The target was an anti-sigma factor antagonist.

Target sequence: MALTIASREVDGVTVLDLNGRITLGEGSVQLREAVRDLISKGSKNILLNMGDVNYIDSSGLGELVSAFTTAKNQGASVKLLGLTKKVKDVLQLTKLYTVFDIYDDEASAIASYK

Starting binder: DKYLEEFYEFLELLRKYLTPEEIEKLEHYAIMFWIYVKVAEMKGGESLKEVEEYYRLAREALKELIEKYKDNPEAKKILEEFLRTTEEFYEEFQ

The two are predicted to dock like this:
């Protein structure tokens, strides 16, 4: 199952609704390109909705870290919304859970950019 | 990041030569190595044991694959560039 990405705007925050798998190849490339495109267009507040992401491999983790650090270096902010149990377990096992700003509720995530 | 993009490019090029299991293993070691270097940099250059562990694992995997694919010049060249790039990234972190 491939990754699909839908974009929407909420109160100055660009929300990317991710669905499927973030893995080496198409999934990781789609995520990388979507985030890089937003940053190149000047988006400062980017929220990744992970609620329908059911699998992530090391390449997907790499793209999450890259999105976070690239955004930070350019004065933007990337945050995560709605981790599934599988993804949350992976982030905890790899000690990456505390690296990201993670929210369970979209309204709270949106408010955090204010 | 330049190194992450290069690692992905190497892995994609290697897909036509290596088995899926070999790709998965190499991906895991190389990308986790990159990740932990970035985590260490976010912590002000703090030495993390995971950097050393995954650096060693990535280098060992690459050296084993270079030997296994020594009779395939295209695969061997990509693997040698991957190893060189991995070592360069580590040296820049140090």
């Amino acid at each position: 199952m491939a990754l699909t990405i839908a974009s929407r705007e909420v109160d100055g925050v660009t929300v990317l609704d991710l669905n499927g798998r973030i893995t080496l190849g198409e999934g990781s490339v789609q995520l990388r390109e979507a985030v890089r495109d937003l940053i190149s267009k000047g988006s400062k507040n980017i929220l990744l909705n992970m609620g329908d992401v059911n699998y992530i491999d090391s390449s997907g983790l790499g793209e999450l870290v890259s999105a976070f650090t690239t955004a930070k270096n350019q004065g933007a902010s990337v945050k995560l919304l709605g981790l599934t149990k599988k993804v949350k377990d992976v982030l905890q096992l790899t000690k990456l859970y505390t690296v990201f700003d993670i929210y369970d509720d979209e309204a709270s995530a949106i408010a955090s950019y204010k | 990041d330049k190194y992450l993009e290069e690692f992905y490019e190497f892995l994609e090029l290697l897909r036509k030569y290596l088995t899926p299991e070999e790709i998965e293993k190499l991906e895991h070691y190389a990308i986790m190595f990159w990740i932990y270097v970035k985590v260490a940099e976010m912590k002000g250059g703090e030495s993390l044991k995971e950097v050393e562990e995954y650096y060693r694992l990535a280098r060992e995997a690459l050296k084993e694959l270079i030997e296994k694919y020594k009779d395939n010049p295209e695969a061997k060249k990509i693997l040698e560039e991957f190893l060189r790039t991995t070592e360069e990234f580590y040296e820049e972190f140090q």

All structures and outcomes described here were computed, with each design judged at its predicted interface, and none was measured.

The first variant carried H28Y, in the binder's second helix. With this replacement present, the binder's hold on the target was predicted to loosen. H28 had made a hydrogen bond to target S58, whereas the tyrosine only grazed that serine. The larger ring may have been unable to place its polar group where the histidine had. The starting design remained the baseline.

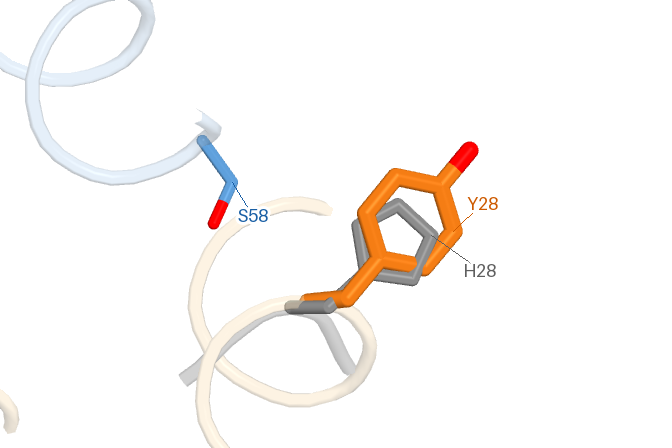
H28Y beside target S58, with the old side chain in gray, the new one in orange and the target in blue. The close-ups each come from a single predicted structure, whose polar contacts are dashed; the description keeps to bonds found in a majority of the models.

Taken on its own, E50Q in the binder's third helix appeared neutral for predicted binding. E50 had formed a salt bridge with target K95, which the uncharged glutamine hardly reached. Binder L11 also lost its packing against target L24. The salt bridge seemed to contribute little, as is common for charge pairs exposed to water. The baseline was unchanged.

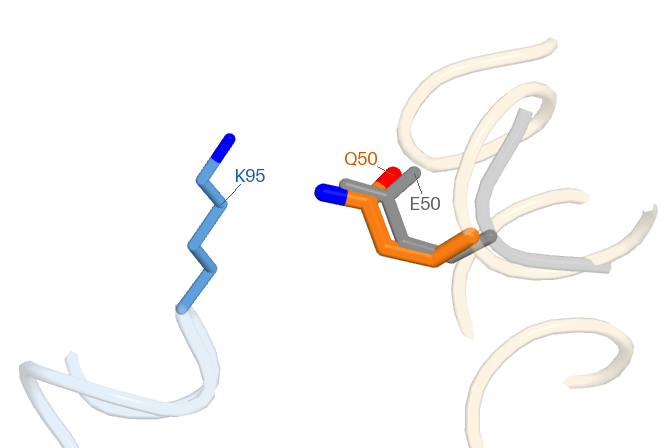
E50Q shown with target K95.

On the next prediction, L4T in the binder's first helix made binding weaker. L4 had only brushed target G62, E63 and S66, and the threonine kept no consistent contact. Binder I31 gained packing on target G62, but binder E5 lost its salt bridge to target R36, and binder Y8 lost both its packing on target S59 and its hydrogen bond to that residue's backbone. Threonine is a poorer helix former than leucine and may have unsettled this stretch. It was not kept.

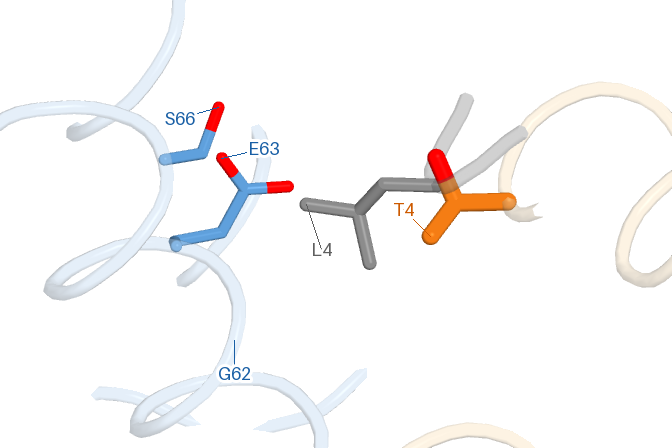
L4T shown with target G62, E63 and S66.

For I31K, in the binder's second helix, the result was that predicted binding deteriorated sharply. I31 had packed against target S58. With lysine there, the complex could not be modelled with confidence, so no new contacts could be read. A plausible cause was the cost of burying a charge where a compact hydrophobic side chain had sat. The baseline kept I31.

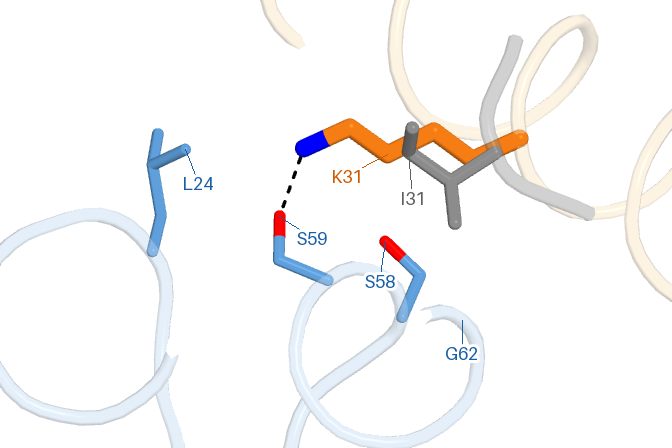
I31K shown with target L24, S58, S59 and G62.

Variant H28L, assessed against the target, showed a loss in predicted affinity. Leucine cannot form the hydrogen bond that histidine had made to target S58, and it had little contact with that residue. Binder L4 picked up packing on target G62, evidently without making up the difference. Like tyrosine, leucine may have been too hydrophobic for this spot beside a serine hydroxyl. H28 stayed.

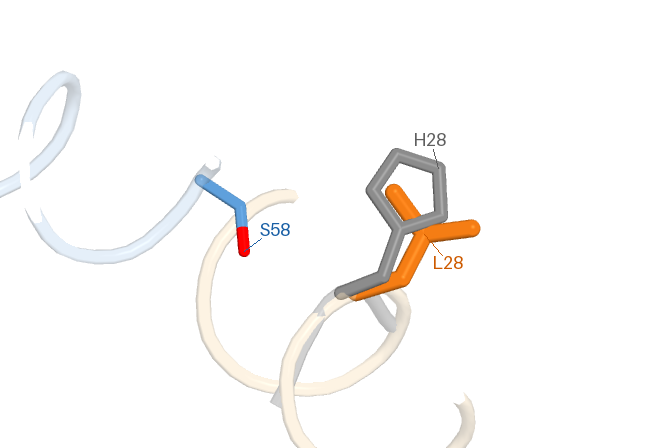
H28L shown with target S58.

With D1S at the binder's N-terminus, its hold on the target was predicted to tighten. Aspartate and serine alike made only glancing contact with target R36 and S66, so the contacts did not explain the gain. D1S was carried forward into the new baseline.

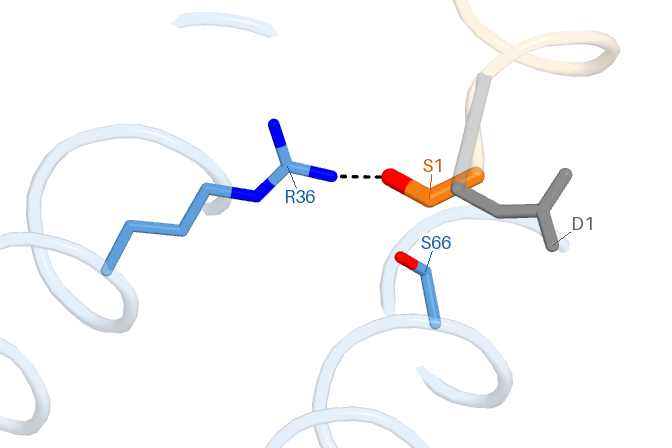
D1S shown with target R36 and S66.

Considered alone, E12M in the binder's first helix appeared to favor binding in the prediction. The glutamate had scarcely touched L24 and G25 in a target loop, while the methionine packed on both. Binder R15 also gained a hydrogen bond to the backbone of target L24. A flexible nonpolar side chain probably suited the leucine and glycine better than a carboxylate, which is costly to strip of water. E12M joined D1S in the baseline.

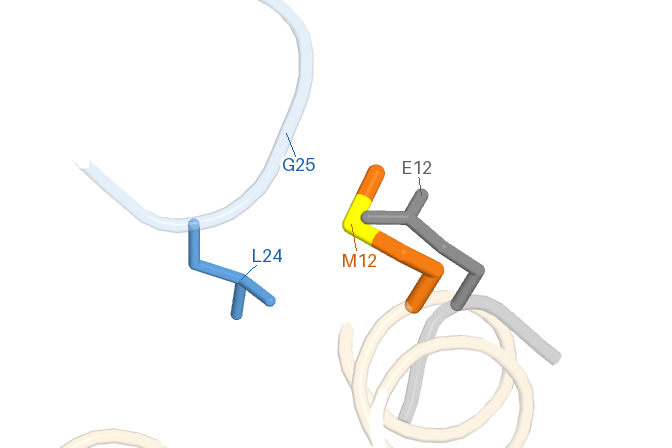
E12M shown with target L24 and G25.

As modelled, E27T in the binder's second helix made binding no different. E27 had packed on target L24 and hydrogen-bonded to the side chain and backbone of target S59, but it also lay near the like charge of target D57. The shorter threonine only skimmed target L24, S58 and S59. Binder L4 lost packing on target G62, and binder R15 lost its hydrogen bond to target L24. Relief of the charge repulsion may have offset these losses. The baseline retained E27.

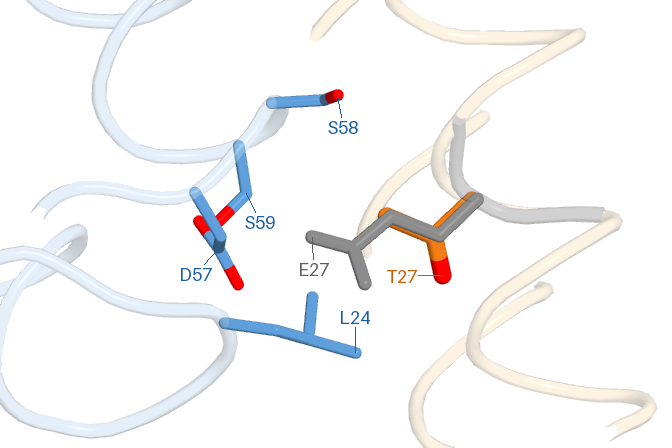
E27T shown with target L24, D57, S58 and S59.

The result for W34S, also in the binder's second helix, was that computed binding deteriorated severely. The tryptophan had lain across G62, V65 and S66 on a target helix, and serine made no lasting contact. Binder K38 gained packing on target V65, but binder I35 lost its contact with that valine, and binder M42 lost its packing on target V99. Glycine leaves an open patch on a helix surface, which a broad ring could presumably cover and a serine could not. W34 was kept.

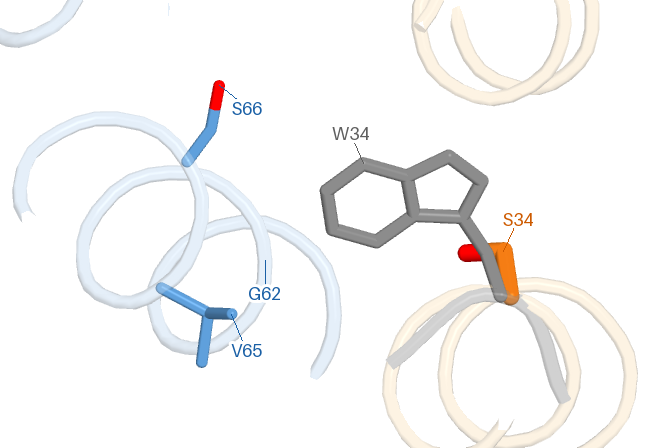
W34S shown with target G62, V65 and S66.

Variant I35Y, at the neighboring binder position, gave a large loss in predicted affinity. I35 had nestled among target L61, G62, V65 and L96, a largely hydrophobic site. The tyrosine variant yielded no reliable model of the complex. The site was probably too tight for an aromatic ring and offered little to a hydroxyl. The baseline did not change.

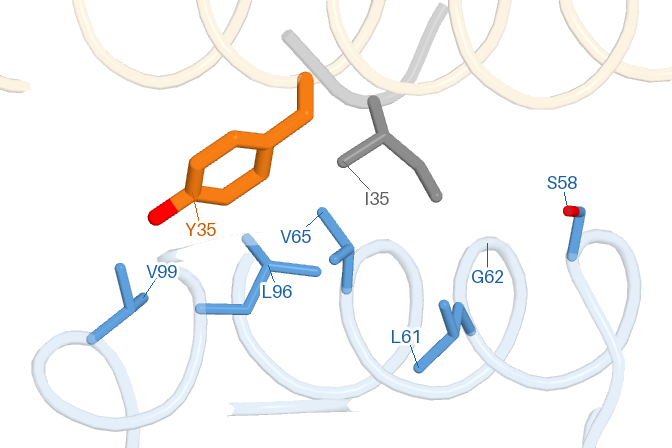
I35Y shown with target S58, L61, G62, V65, L96 and V99.

With E5D in the binder's first helix, its grip on the target was predicted to hold. E5 had packed on target R32 and formed a salt bridge with target R36. The aspartate paired with both arginines but also sat near the negative charge of target E63, and binder Y8 lost its packing on target L24. These gains and losses may have cancelled. The replacement was not adopted.

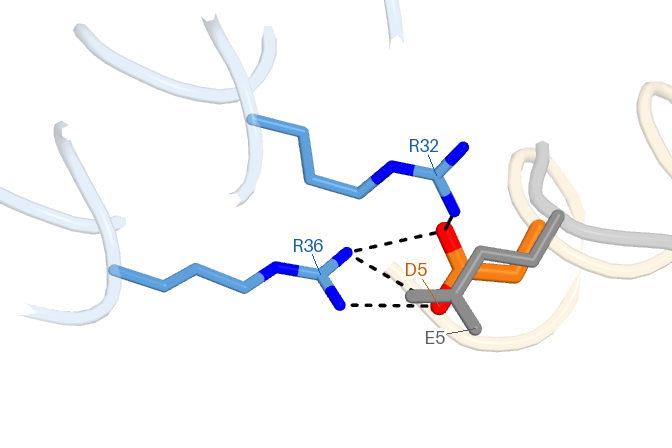
E5D shown with target R32 and R36.

Taken by itself, R15T in the binder's first helix appeared to leave predicted binding much as it was. The arginine had packed on target L24 and hydrogen-bonded to its backbone, whereas threonine made no persistent contact with the target. The arginine's interactions therefore seemed dispensable, perhaps because other binder residues, including L11 and M12, also covered that leucine. R15 remained in the baseline.

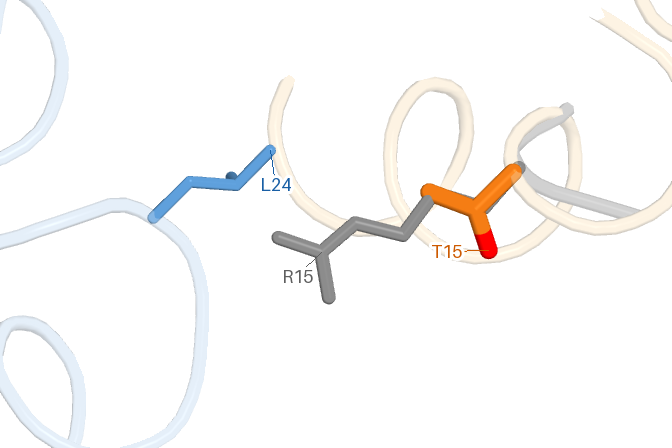
R15T shown with target L24.

On its prediction, Y8F in the binder's first helix left binding about the same. Y8 had packed on target L24, R32, S59 and E63, with hydrogen bonds to E63 and the backbone of S59. Phenylalanine, which lacks the hydroxyl, gave up those bonds and the R32 contact but kept the other packing. This suggested that the hydroxyl brought little net benefit. The baseline stayed as it was.

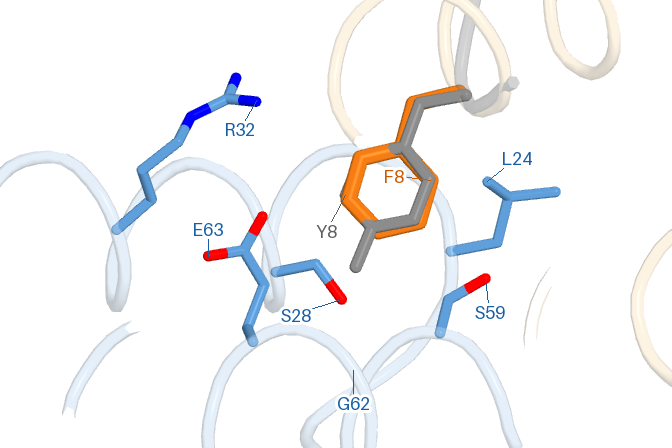
Y8F shown with target L24, S28, R32, S59, G62 and E63.

For H28Q, the finding was that modelled binding held steady. Glutamine lost the hydrogen bond to target S58 and made only slight contact there, just as tyrosine and leucine had on the earlier baseline. Loss of that bond alone thus could not explain why those variants had fared worse. The position may simply have preferred a polar side chain of roughly histidine's size. H28Q was not carried forward.

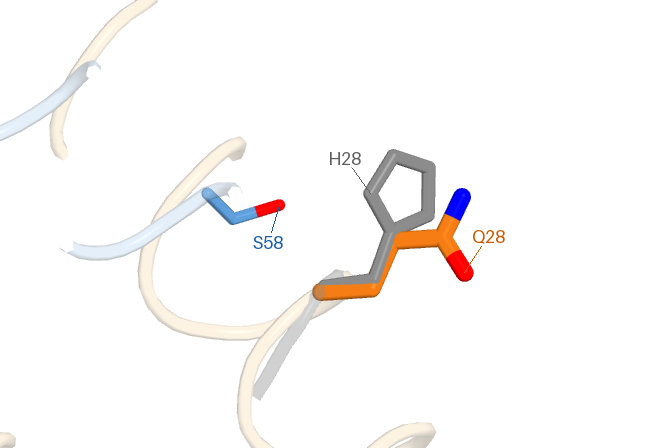
H28Q shown with target S58.

Variant E50N showed no real change in predicted affinity. The short, neutral asparagine gave up the salt bridge to target K95 and found no stable contact in its place. Target V99 gained packing from binder V39 and lost it from binder M42, while binder Y8 lost its packing on target L24. The charge at position 50 again seemed optional, though the baseline kept it.

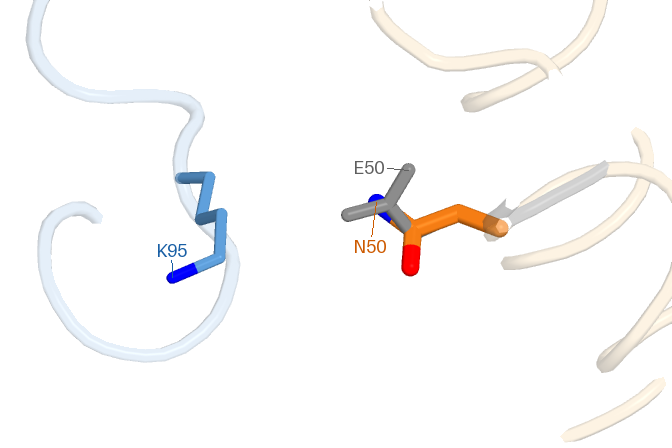
E50N shown with target K95.

With E50Q, now made on the baseline containing D1S and E12M, the binder's grip was predicted to hold. As before, the salt bridge to target K95 gave way to a marginal contact. This time the loss elsewhere was the packing of binder M42 on target V99. The agreement across both backgrounds supported the inference that pairing with K95 added little. E50 was retained.

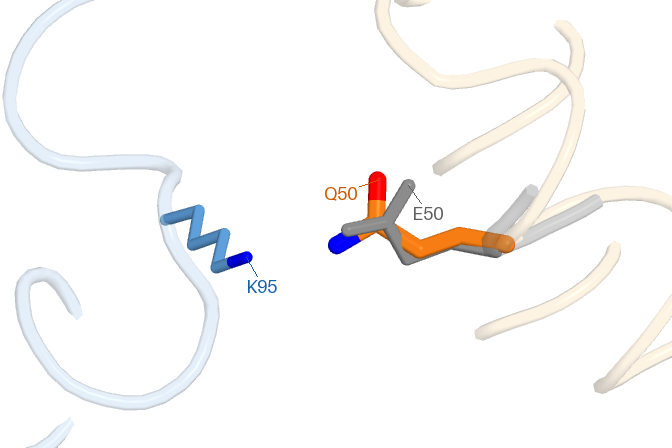
E50Q on the baseline containing D1S and E12M, shown with target K95.

Taken on its own, Y8M appeared to favor predicted binding. Methionine gave up the tyrosine's hydrogen bonds and its contact with target R32, kept the packing on target L24, S59 and E63, and newly reached target S28. Binder L4 also gained packing on target E63. Since phenylalanine had shed the same hydrogen bonds without a gain, the benefit probably came from a flexible chain fitting this surface better than a rigid ring. Y8M entered the baseline.

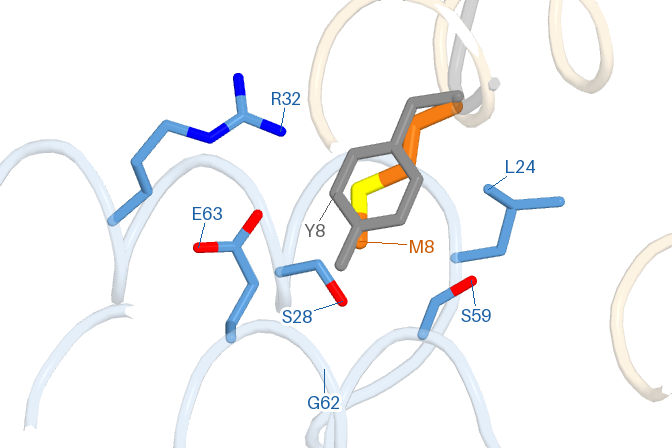
Y8M shown with target L24, S28, R32, S59, G62 and E63.

The best design overall combined D1S, Y8M and E12M. Its predicted binding was far better than that of the starting design, and its interface was modelled with confidence.

Final binder: SKYLEEFMEFLMLLRKYLTPEEIEKLEHYAIMFWIYVKVAEMKGGESLKEVEEYYRLAREALKELIEKYKDNPEAKKILEEFLRTTEEFYEEFQ

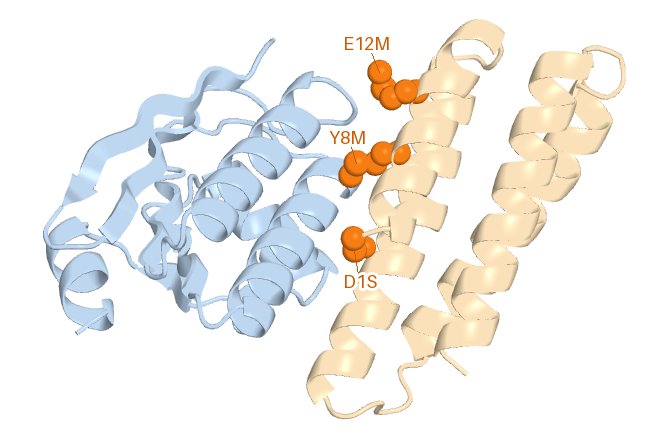
The whole final complex, with the target in pale blue, the binder in pale orange and the side chains that differ from the start as orange spheres.

For this target, the predictions favored a hydrophobic core on the binder's second helix: I31 against target S58, the broad ring of W34 over target G62, V65 and S66, and the compact I35 among target L61, G62, V65 and L96. The largest predicted losses came from a charge at 31, a small polar residue at 34 and a bulky aromatic at 35, making these the replacements to avoid. Binder M32, Y36 and M42 extended the interface toward target T94, F68, T69 and V99, but were never varied.

On the binder's first helix, the predictions favored flexible nonpolar side chains around target L24, with methionine at both 8 and 12. They also preferred leucine to threonine at 4 and, for no evident reason, serine to aspartate at 1. Either acidic residue served at 5, facing target R32 and R36. On the second helix, position 28 suited histidine or glutamine beside target S58, and did worse with leucine or tyrosine. The polar contacts of binder R15, E27 and E50 could each be given up at little predicted cost, so close nonpolar fit appeared to matter more here than additional hydrogen bonds or salt bridges.